Client: A tyrosine on one helix of my target, a DUF1877 family protein from Chloroflexota, lies amid proline, phenylalanine and charged side chains from a 65-residue minibinder.

The target is: MPRIVLDYDPPQTNDPQFASDSSDLVYFLSWAFSTRYGANHEMSIAALVLRGEFGIDLLPLLTFADRSVEDPADAEALERAWQDAGALADCCRRVAGAFAGDEKRLVAIREEYPALRENIEELARLAQEAAGRGARIRVTYELDG

The starting binder is: MTEEEKKKERKLKVKPTPKVLPSFIQDHIRKKMKRNGGYITLEELEKIMSDRPELLENLLKEIEQ

Folding the sequences together gives this model.
């Protein structure tokens, strides 16, 4: 099961993390990323709808990295994944708002993956709290096992 | 060893399939193959995709082409 792990700069003693199961968010970020390669999975299509019909810049949500480092390029990807927490919070709120509406492909995602909107809302809150502390945020994922 | 156990130990070389698999699974397969000297076993693929078994079915169809 994949999960999101959040990093903060500066770090805290106990960096805030998702309280809920974040696996659907890992799938969504990854399928949204895969649209650049022509993926047509339902989550990829939802990402295209968010960009094209809602005008949402998904760059903050697409700025993520694998925690596992095998090569120097992996470490570089982790370094590049640091981002402004306020921008990520704003992106997440716009996406959650779109999922709350009536667009049929987004309704279908909300119904099939009910945790996804809650994951996105939780990320918005965590990112906003980091912005309030003046911290940058980095979205990473790991695969258990 | 049973025939089922032999199939799970089958060594596979998986080409990039970004249209069929989400990016995090692609990255994990690539890294596992690098650790294994250029291959991944069917058992390893099943573990990676255990929560979404249809993805494994789609990958295996792609490999057989």
């Amino acid at each position: 099961m994949p999960r999101i792990v959040l990093d903060y700069d500066p770090p805290q003693t106990n960096d805030p993390q998702f309280a809920s199961d974040s696996s659907d968010l890992v799938y969504f970020l990854s399928w949204a990323f895969s649209t650049r390669y022509g993926a047509n999975h339902e989550m990829s299509i939802a990402a295209l709808v968010l960009r094209g019909e809602f005008g949402i810049d998904l760059l903050p949500l697409l700025t993520f990295a694998d925690r596992s480092v095998e090569d120097p390029a992996d470490a570089e990807a982790l370094e590049r994944a640091w981002q402004d927490a306020g921008a990520l919070a704003d992106c997440c709120r716009r996406v959650a708002g779109a999922f709350a509406g009536d667009e049929k492909r987004l309704v279908a995602i909300r119904e099939e993956y009910p945790a996804l909107r809650e994951n996105i809302e939780e990320l918005a809150r965590l990112a906003q709290e980091a912005a309030g502390r003046g911290a940058r945020i980095r979205v990473t994922y790991e695969l258990d096992g | 060893m049973t025939e089922e156990e032999k199939k799970k130990e089958r060594k596979l070389k998986v080409k990039p399939t970004p249209k069929v698999l989400p990016s995090f699974i692609q990255d994990h397969i690539r890294k596992k193959m690098k650790r294994n000297g250029g291959y991944i076993t069917l058992e390893e693929l099943e573990k990676i995709m255990s929560d979404r078994p249809e993805l494994l079915e789609n990958l295996l169809k792609e490999i057989e082409q």

Consultant: That is the target's Tyr27. Every structure and outcome here is a computed prediction, unverified by measurement.

Client: On the binder's second helix, Asp27 hydrogen-bonds to target Tyr141, while Lys31 pairs with target Asp66 and Asp74. Verdict on p.Asp27Arg with p.Lys31Arg?

Consultant: Predicted beneficial, so this becomes the current lead. Both arginines form salt bridges with target Asp66 and Asp74, and Arg31 adds one to Glu70. Positive charge probably suits this acidic patch.

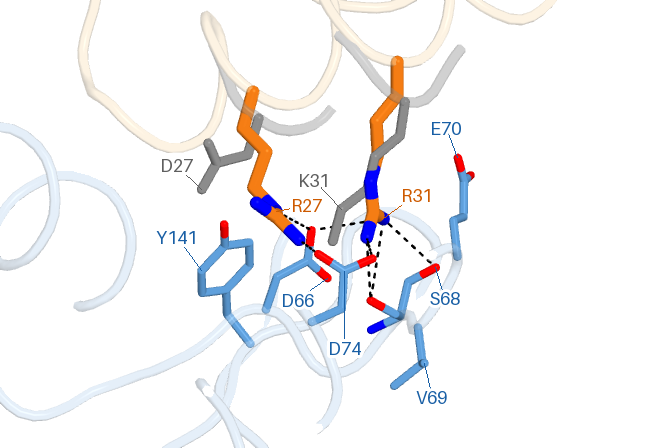
Binder p.Asp27Arg and p.Lys31Arg near target Asp66, Glu70 and Asp74, with old side chains gray, new ones orange and target residues blue. In every panel, a dashed line is a polar contact in that particular model; the text follows the consensus of the predictions, so the two can differ.

Client: Binder loop residue Thr17 has no steady contact, and helical Ser23 makes a backbone hydrogen bond to target Ser34. The effect of p.Thr17Glu with p.Ser23Tyr?

Consultant: Positive, as modelled, and both carry forward. Glu17 rests against target Tyr37, and Tyr23 against Ser30, Phe33 and Phe64. Aromatic packing plausibly helps, though the credit cannot be divided.

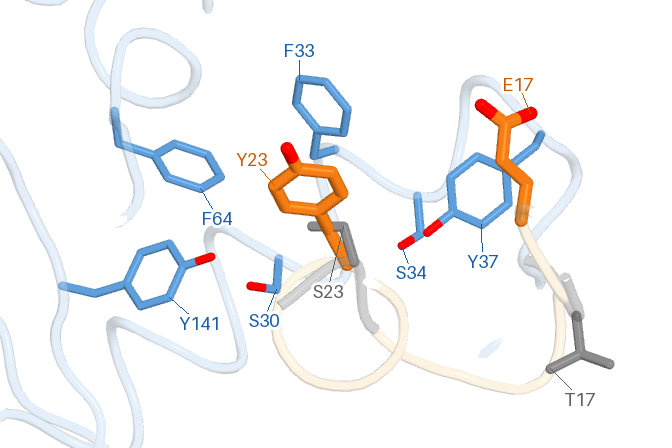
Binder p.Thr17Glu and p.Ser23Tyr with target Phe33, Tyr37 and Phe64.

Client: Binder Arg31 engages the acidic patch and target Ser68. What happens with p.Arg31Leu?

Consultant: Predicted binding deteriorates sharply. Leucine only leans on target Glu70, and the lost salt bridges and hydrogen bonds are the likely cost.

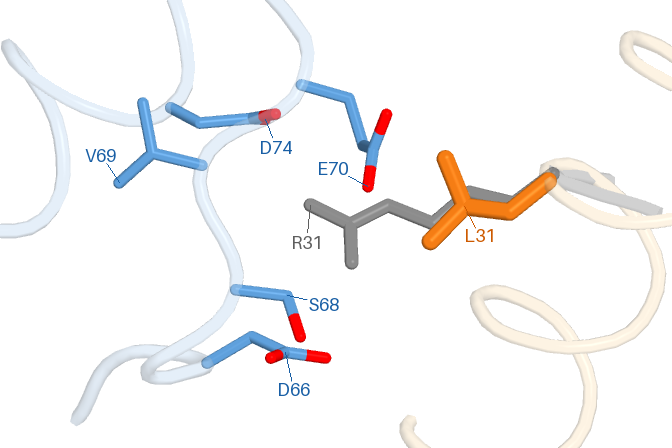
Binder p.Arg31Leu with target Asp66, Ser68, Glu70 and Asp74.

Client: Binder Phe24 nestles among target Pro2, Val26, Tyr27, Tyr141 and Leu143. Leu55, on the binder's fourth helix, touches target Trp31. Verdict on p.Phe24Trp with p.Leu55Val?

Consultant: Strongly detrimental in the prediction, which finds no reliable binding position. Tryptophan may crowd the pocket, or valine may offer too little support.

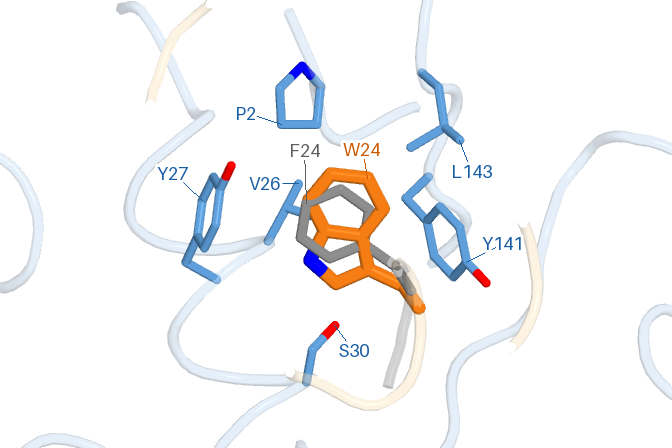
Binder p.Phe24Trp with target Pro2, Val26, Tyr27, Tyr141 and Leu143.

Client: Binder loop residue Val20 grazes target Trp31. The effect of p.Val20Leu?

Consultant: Negative, by prediction. Leucine also just grazes it, and the small shifts elsewhere offer no clear explanation.

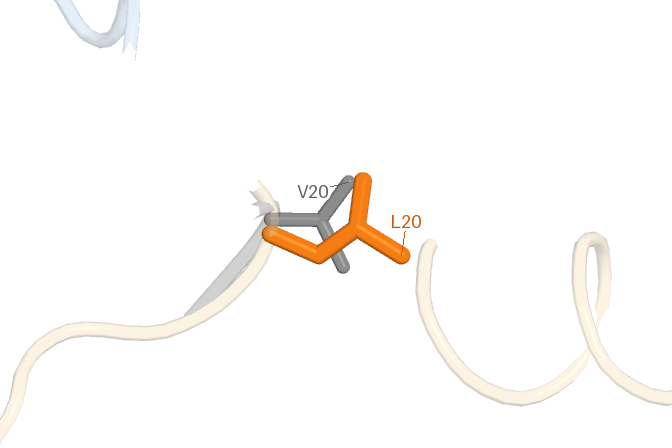
Binder p.Val20Leu, with no target residue near enough to draw.

Client: In a later binder loop, Asp51 touches target Met1, while Arg52 pairs with target Asp24 and lies against Tyr27. What happens with p.Asp51Ile and p.Arg52His?

Consultant: Expected binding falls steeply. Ile51 meets target Pro2 and Tyr27; His52 keeps Tyr27 but loses the salt bridge. Binder Pro22 also slips off Tyr27. This loop may need its charges, though neither substitution is isolated.

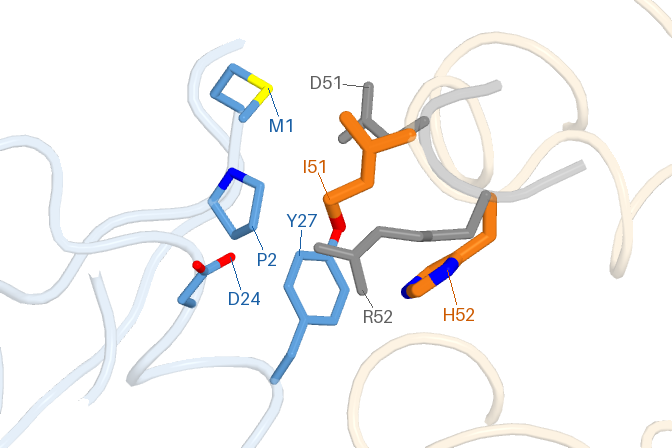
Binder p.Asp51Ile and p.Arg52His with target Met1, Pro2, Asp24 and Tyr27.

Client: Gln26, on the binder's second helix, brushes target Tyr37. Verdict on p.Gln26Glu?

Consultant: Predicted to be very detrimental. Glutamate makes no steady contact, so direct interactions explain little. Negative charge may be unwelcome near an acidic target surface.

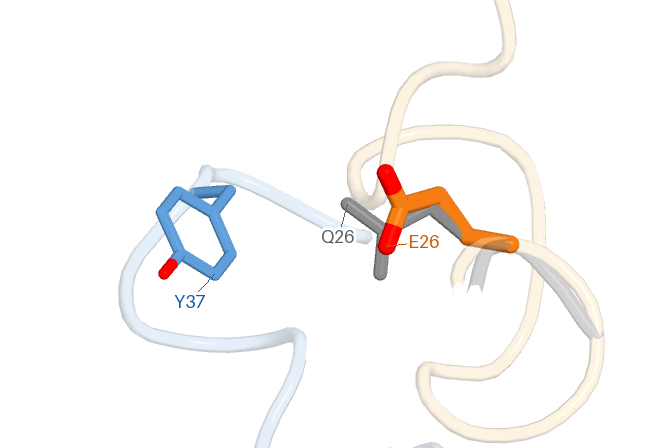
Binder p.Gln26Glu with target Tyr37.

Client: Binder Arg27 and Arg31 both pair with target Asp66 and Asp74. The effect of p.Arg27Lys with p.Arg31Lys?

Consultant: Neutral in the model, so the arginines stay. Lys27 still pairs with target Asp74, and Lys31 with both aspartates. Charge seems to matter more than which basic residue supplies it.

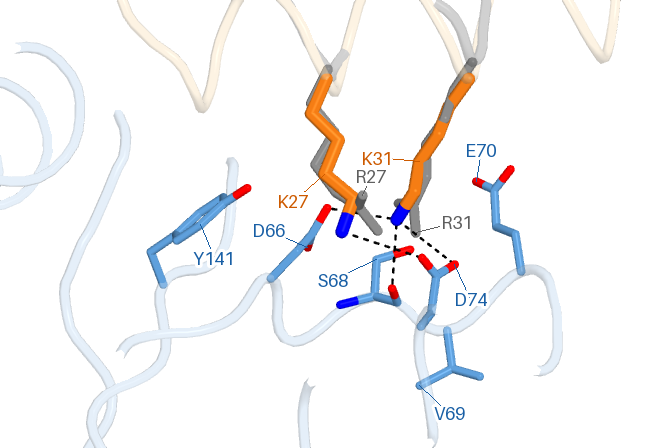
Binder p.Arg27Lys and p.Arg31Lys with target Asp66, Glu70 and Asp74.

Client: Binder Phe24 occupies its hydrophobic pocket, and Leu55 touches target Trp31. What happens with p.Phe24Trp and p.Leu55Phe?

Consultant: Predicted binding deteriorates greatly. Trp24 keeps the same partners and Phe55 adds target Tyr27, but binder Arg31 loses its bridge to target Glu70. Tryptophan is common to both variants here, making its bulk a suspect, though position 55 changes each time too.

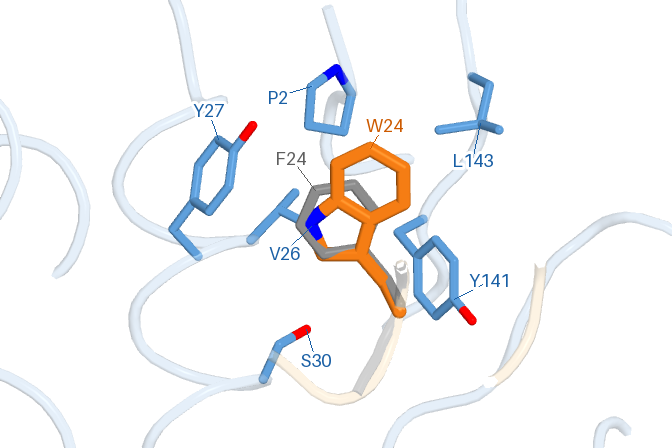
Binder p.Phe24Trp with target Pro2, Val26, Tyr27, Tyr141 and Leu143.

Client: Back to binder Gln26, at the edge of target Tyr37. Verdict on p.Gln26Val?

Consultant: Detrimental, as computed, though less so than glutamate. Valine has no steady contact, and binder Tyr23 loses target Phe64. Charge cannot explain both results; glutamine may help hold the local shape, and branched valine suits helices poorly.

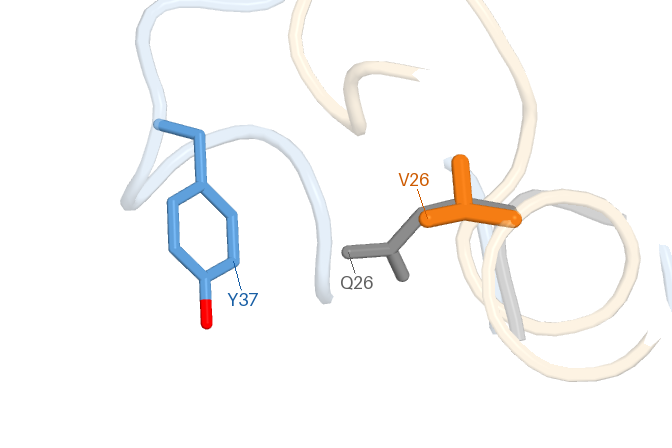
Binder p.Gln26Val with target Tyr37.

Client: Binder Arg52 contacts target Asp24 and Tyr27. The effect of p.Arg52Lys alone?

Consultant: Predicted neutral, and the current lead stands. Lysine keeps target Tyr27 without the salt bridge, so that bridge appears dispensable.

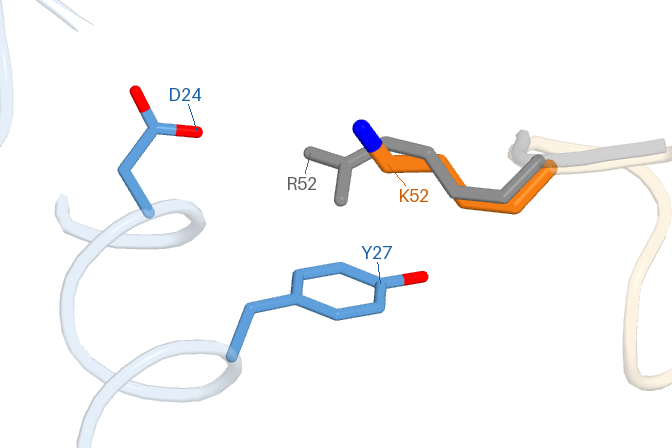
Binder p.Arg52Lys with target Asp24 and Tyr27.

Client: Binder Pro22, just before the second helix, sits against target Tyr27, Ser30 and Trp31. What happens with p.Pro22Trp?

Consultant: Predicted binding deteriorates severely, with no dependable docked arrangement. A compact, rigid proline probably fits this spot and sets up the helix in a way tryptophan cannot.

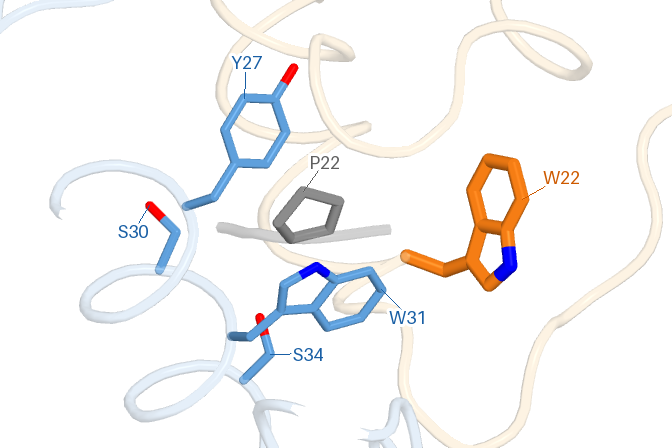
Binder p.Pro22Trp, overlaid on the earlier design's pose, with target Tyr27, Ser30 and Trp31.

Client: Binder loop residue Lys19 touches target Gly38, and Arg52 meets target Asp24 and Tyr27. Verdict on p.Lys19Leu with p.Arg52Ile?

Consultant: Highly detrimental, the model suggests. Leu19 only skims the target around Gly38, and Ile52 keeps just Tyr27. Since Lys52 manages without the salt bridge, lost positive charge or altered shape seems likelier, at either position.

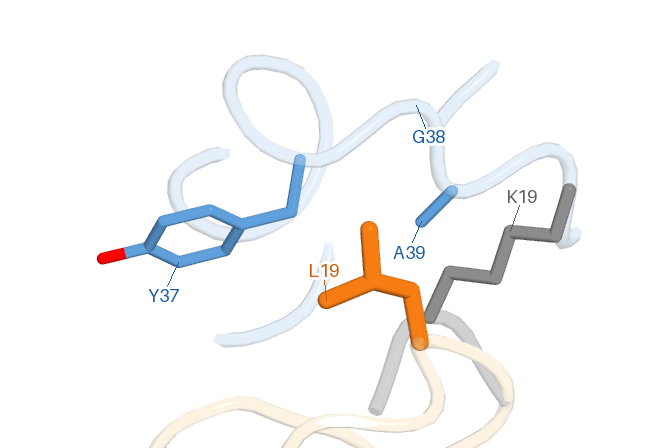
Binder p.Lys19Leu with target Tyr37, Gly38 and Ala39.

Client: From those same contacts, what is the effect of p.Lys19Ala with p.Arg52Lys?

Consultant: Neutral, by prediction, so neither is kept. Ala19 still touches target Gly38, and Lys52 touches Tyr27. Position 19 apparently needs no charge, which casts more suspicion on Ile52 without clearing Leu19.

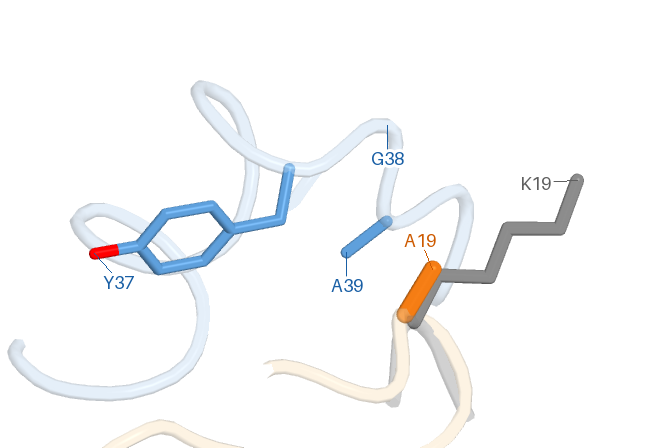
Binder p.Lys19Ala with target Tyr37, Gly38 and Ala39.

Client: Binder Tyr23 lies against target Ser30, Phe33 and Phe64. What happens with p.Tyr23Trp?

Consultant: Predicted binding improves, making this the current lead. Tryptophan keeps those partners, reaches target Tyr141 and adds a backbone hydrogen bond to Tyr37. Its larger ring probably covers this aromatic surface more fully.

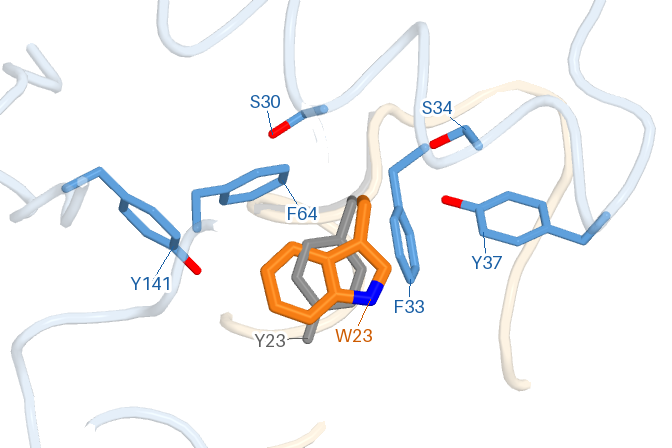
Binder p.Tyr23Trp with target Phe33, Tyr37, Phe64 and Tyr141.

Client: Binder Lys19 now only skims target Trp31 and the stretch from Tyr37 to Asn40. Verdict on p.Lys19Arg?

Consultant: Expected to be neutral, so lysine stays. Arginine settles on target Gly38, while binder Trp23 loses target Tyr141. Position 19 again seems fairly tolerant.

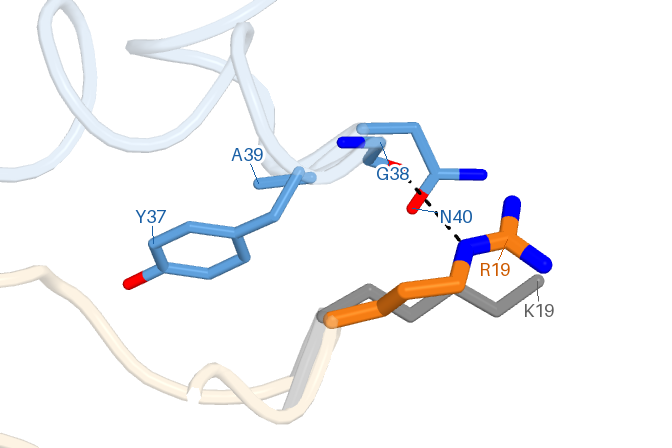
Binder p.Lys19Arg with target Tyr37, Gly38, Ala39 and Asn40.

Client: Binder Pro22 and the nearby helical Ile25 both touch target Tyr27, and the proline also meets Ser30 and Trp31. The effect of p.Pro22Glu with p.Ile25Ala?

Consultant: Strongly negative in the model, with no convincing placement on the target. Both substitutions remove nonpolar packing. Losing proline could suffice, given the tryptophan result, but alanine may contribute.

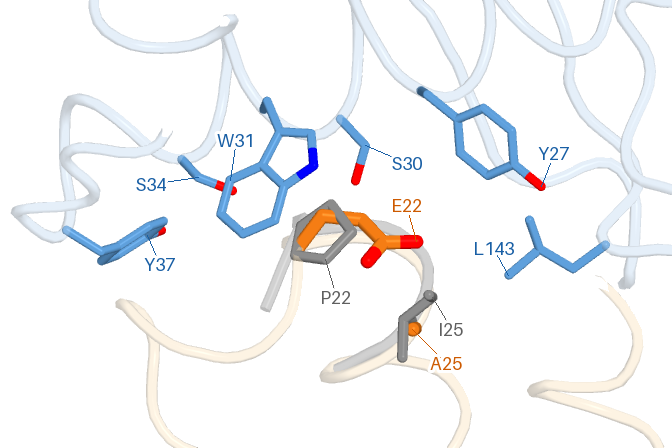
Binder p.Pro22Glu and p.Ile25Ala with target Tyr27, Ser30 and Trp31.

Client: Binder Glu17 rests on target Tyr37, and Arg35, on the second helix, pairs with target Glu70. What happens with p.Glu17Arg and p.Arg35Asn?

Consultant: Predicted binding deteriorates. Arg17 finds no steady partner, Asn35 hardly reaches target Glu70, and the binder's backbone hydrogen bonds to target Tyr37 disappear. Either substitution could be responsible.

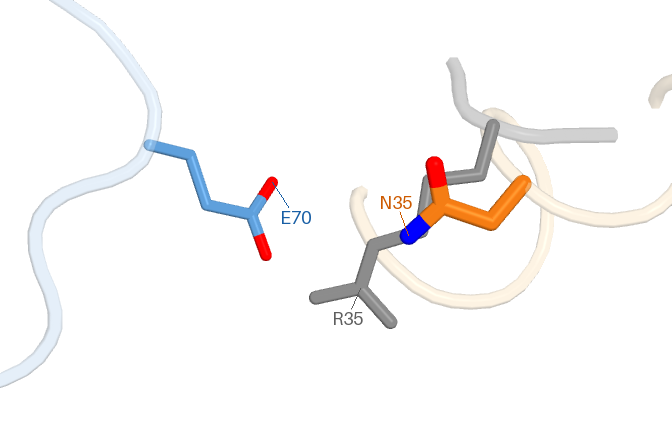
Binder p.Arg35Asn with target Glu70.

Client: Which design comes out best overall?

Consultant: The one carrying p.Thr17Glu, p.Ser23Trp, p.Asp27Arg and p.Lys31Arg. It is predicted to be far better than the start, with a confidently modelled interface.

Its sequence is: MTEEEKKKERKLKVKPEPKVLPWFIQRHIRRKMKRNGGYITLEELEKIMSDRPELLENLLKEIEQ

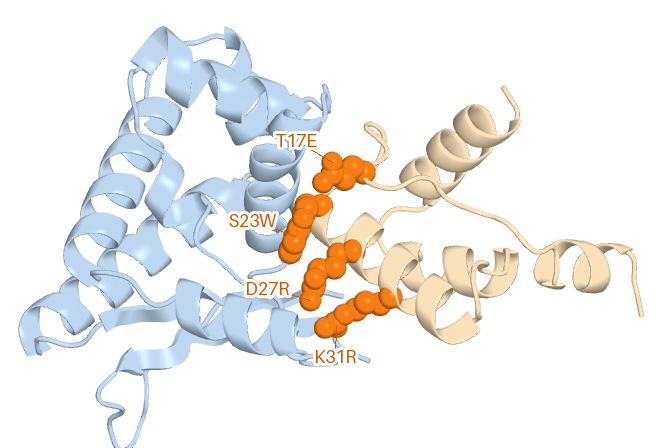
The whole final complex, with the target pale blue, the binder pale orange and side chains that differ from the start as orange spheres.

Client: So what does this target want from a binder?

Consultant: The predictions favor a nonpolar core beside a basic helix face. In the core, that means compact Pro22 against target Tyr27 and Trp31, a large aromatic at 23, preferably tryptophan, against target Phe33 and Phe64, and Phe24 in the neighboring pocket. Positions 27 and 31 call for arginine or lysine facing target Asp66 and Asp74.

With less certainty, they favor keeping binder Glu17, Ile25, Arg35, Asp51, Leu55 and a basic residue at 52. Position 19 accepts lysine, arginine or alanine. They argue against replacing Pro22, putting leucine at 31 and, tentatively, enlarging Phe24. They also favor leaving Val20 and Gln26 alone, although both scarcely meet the target.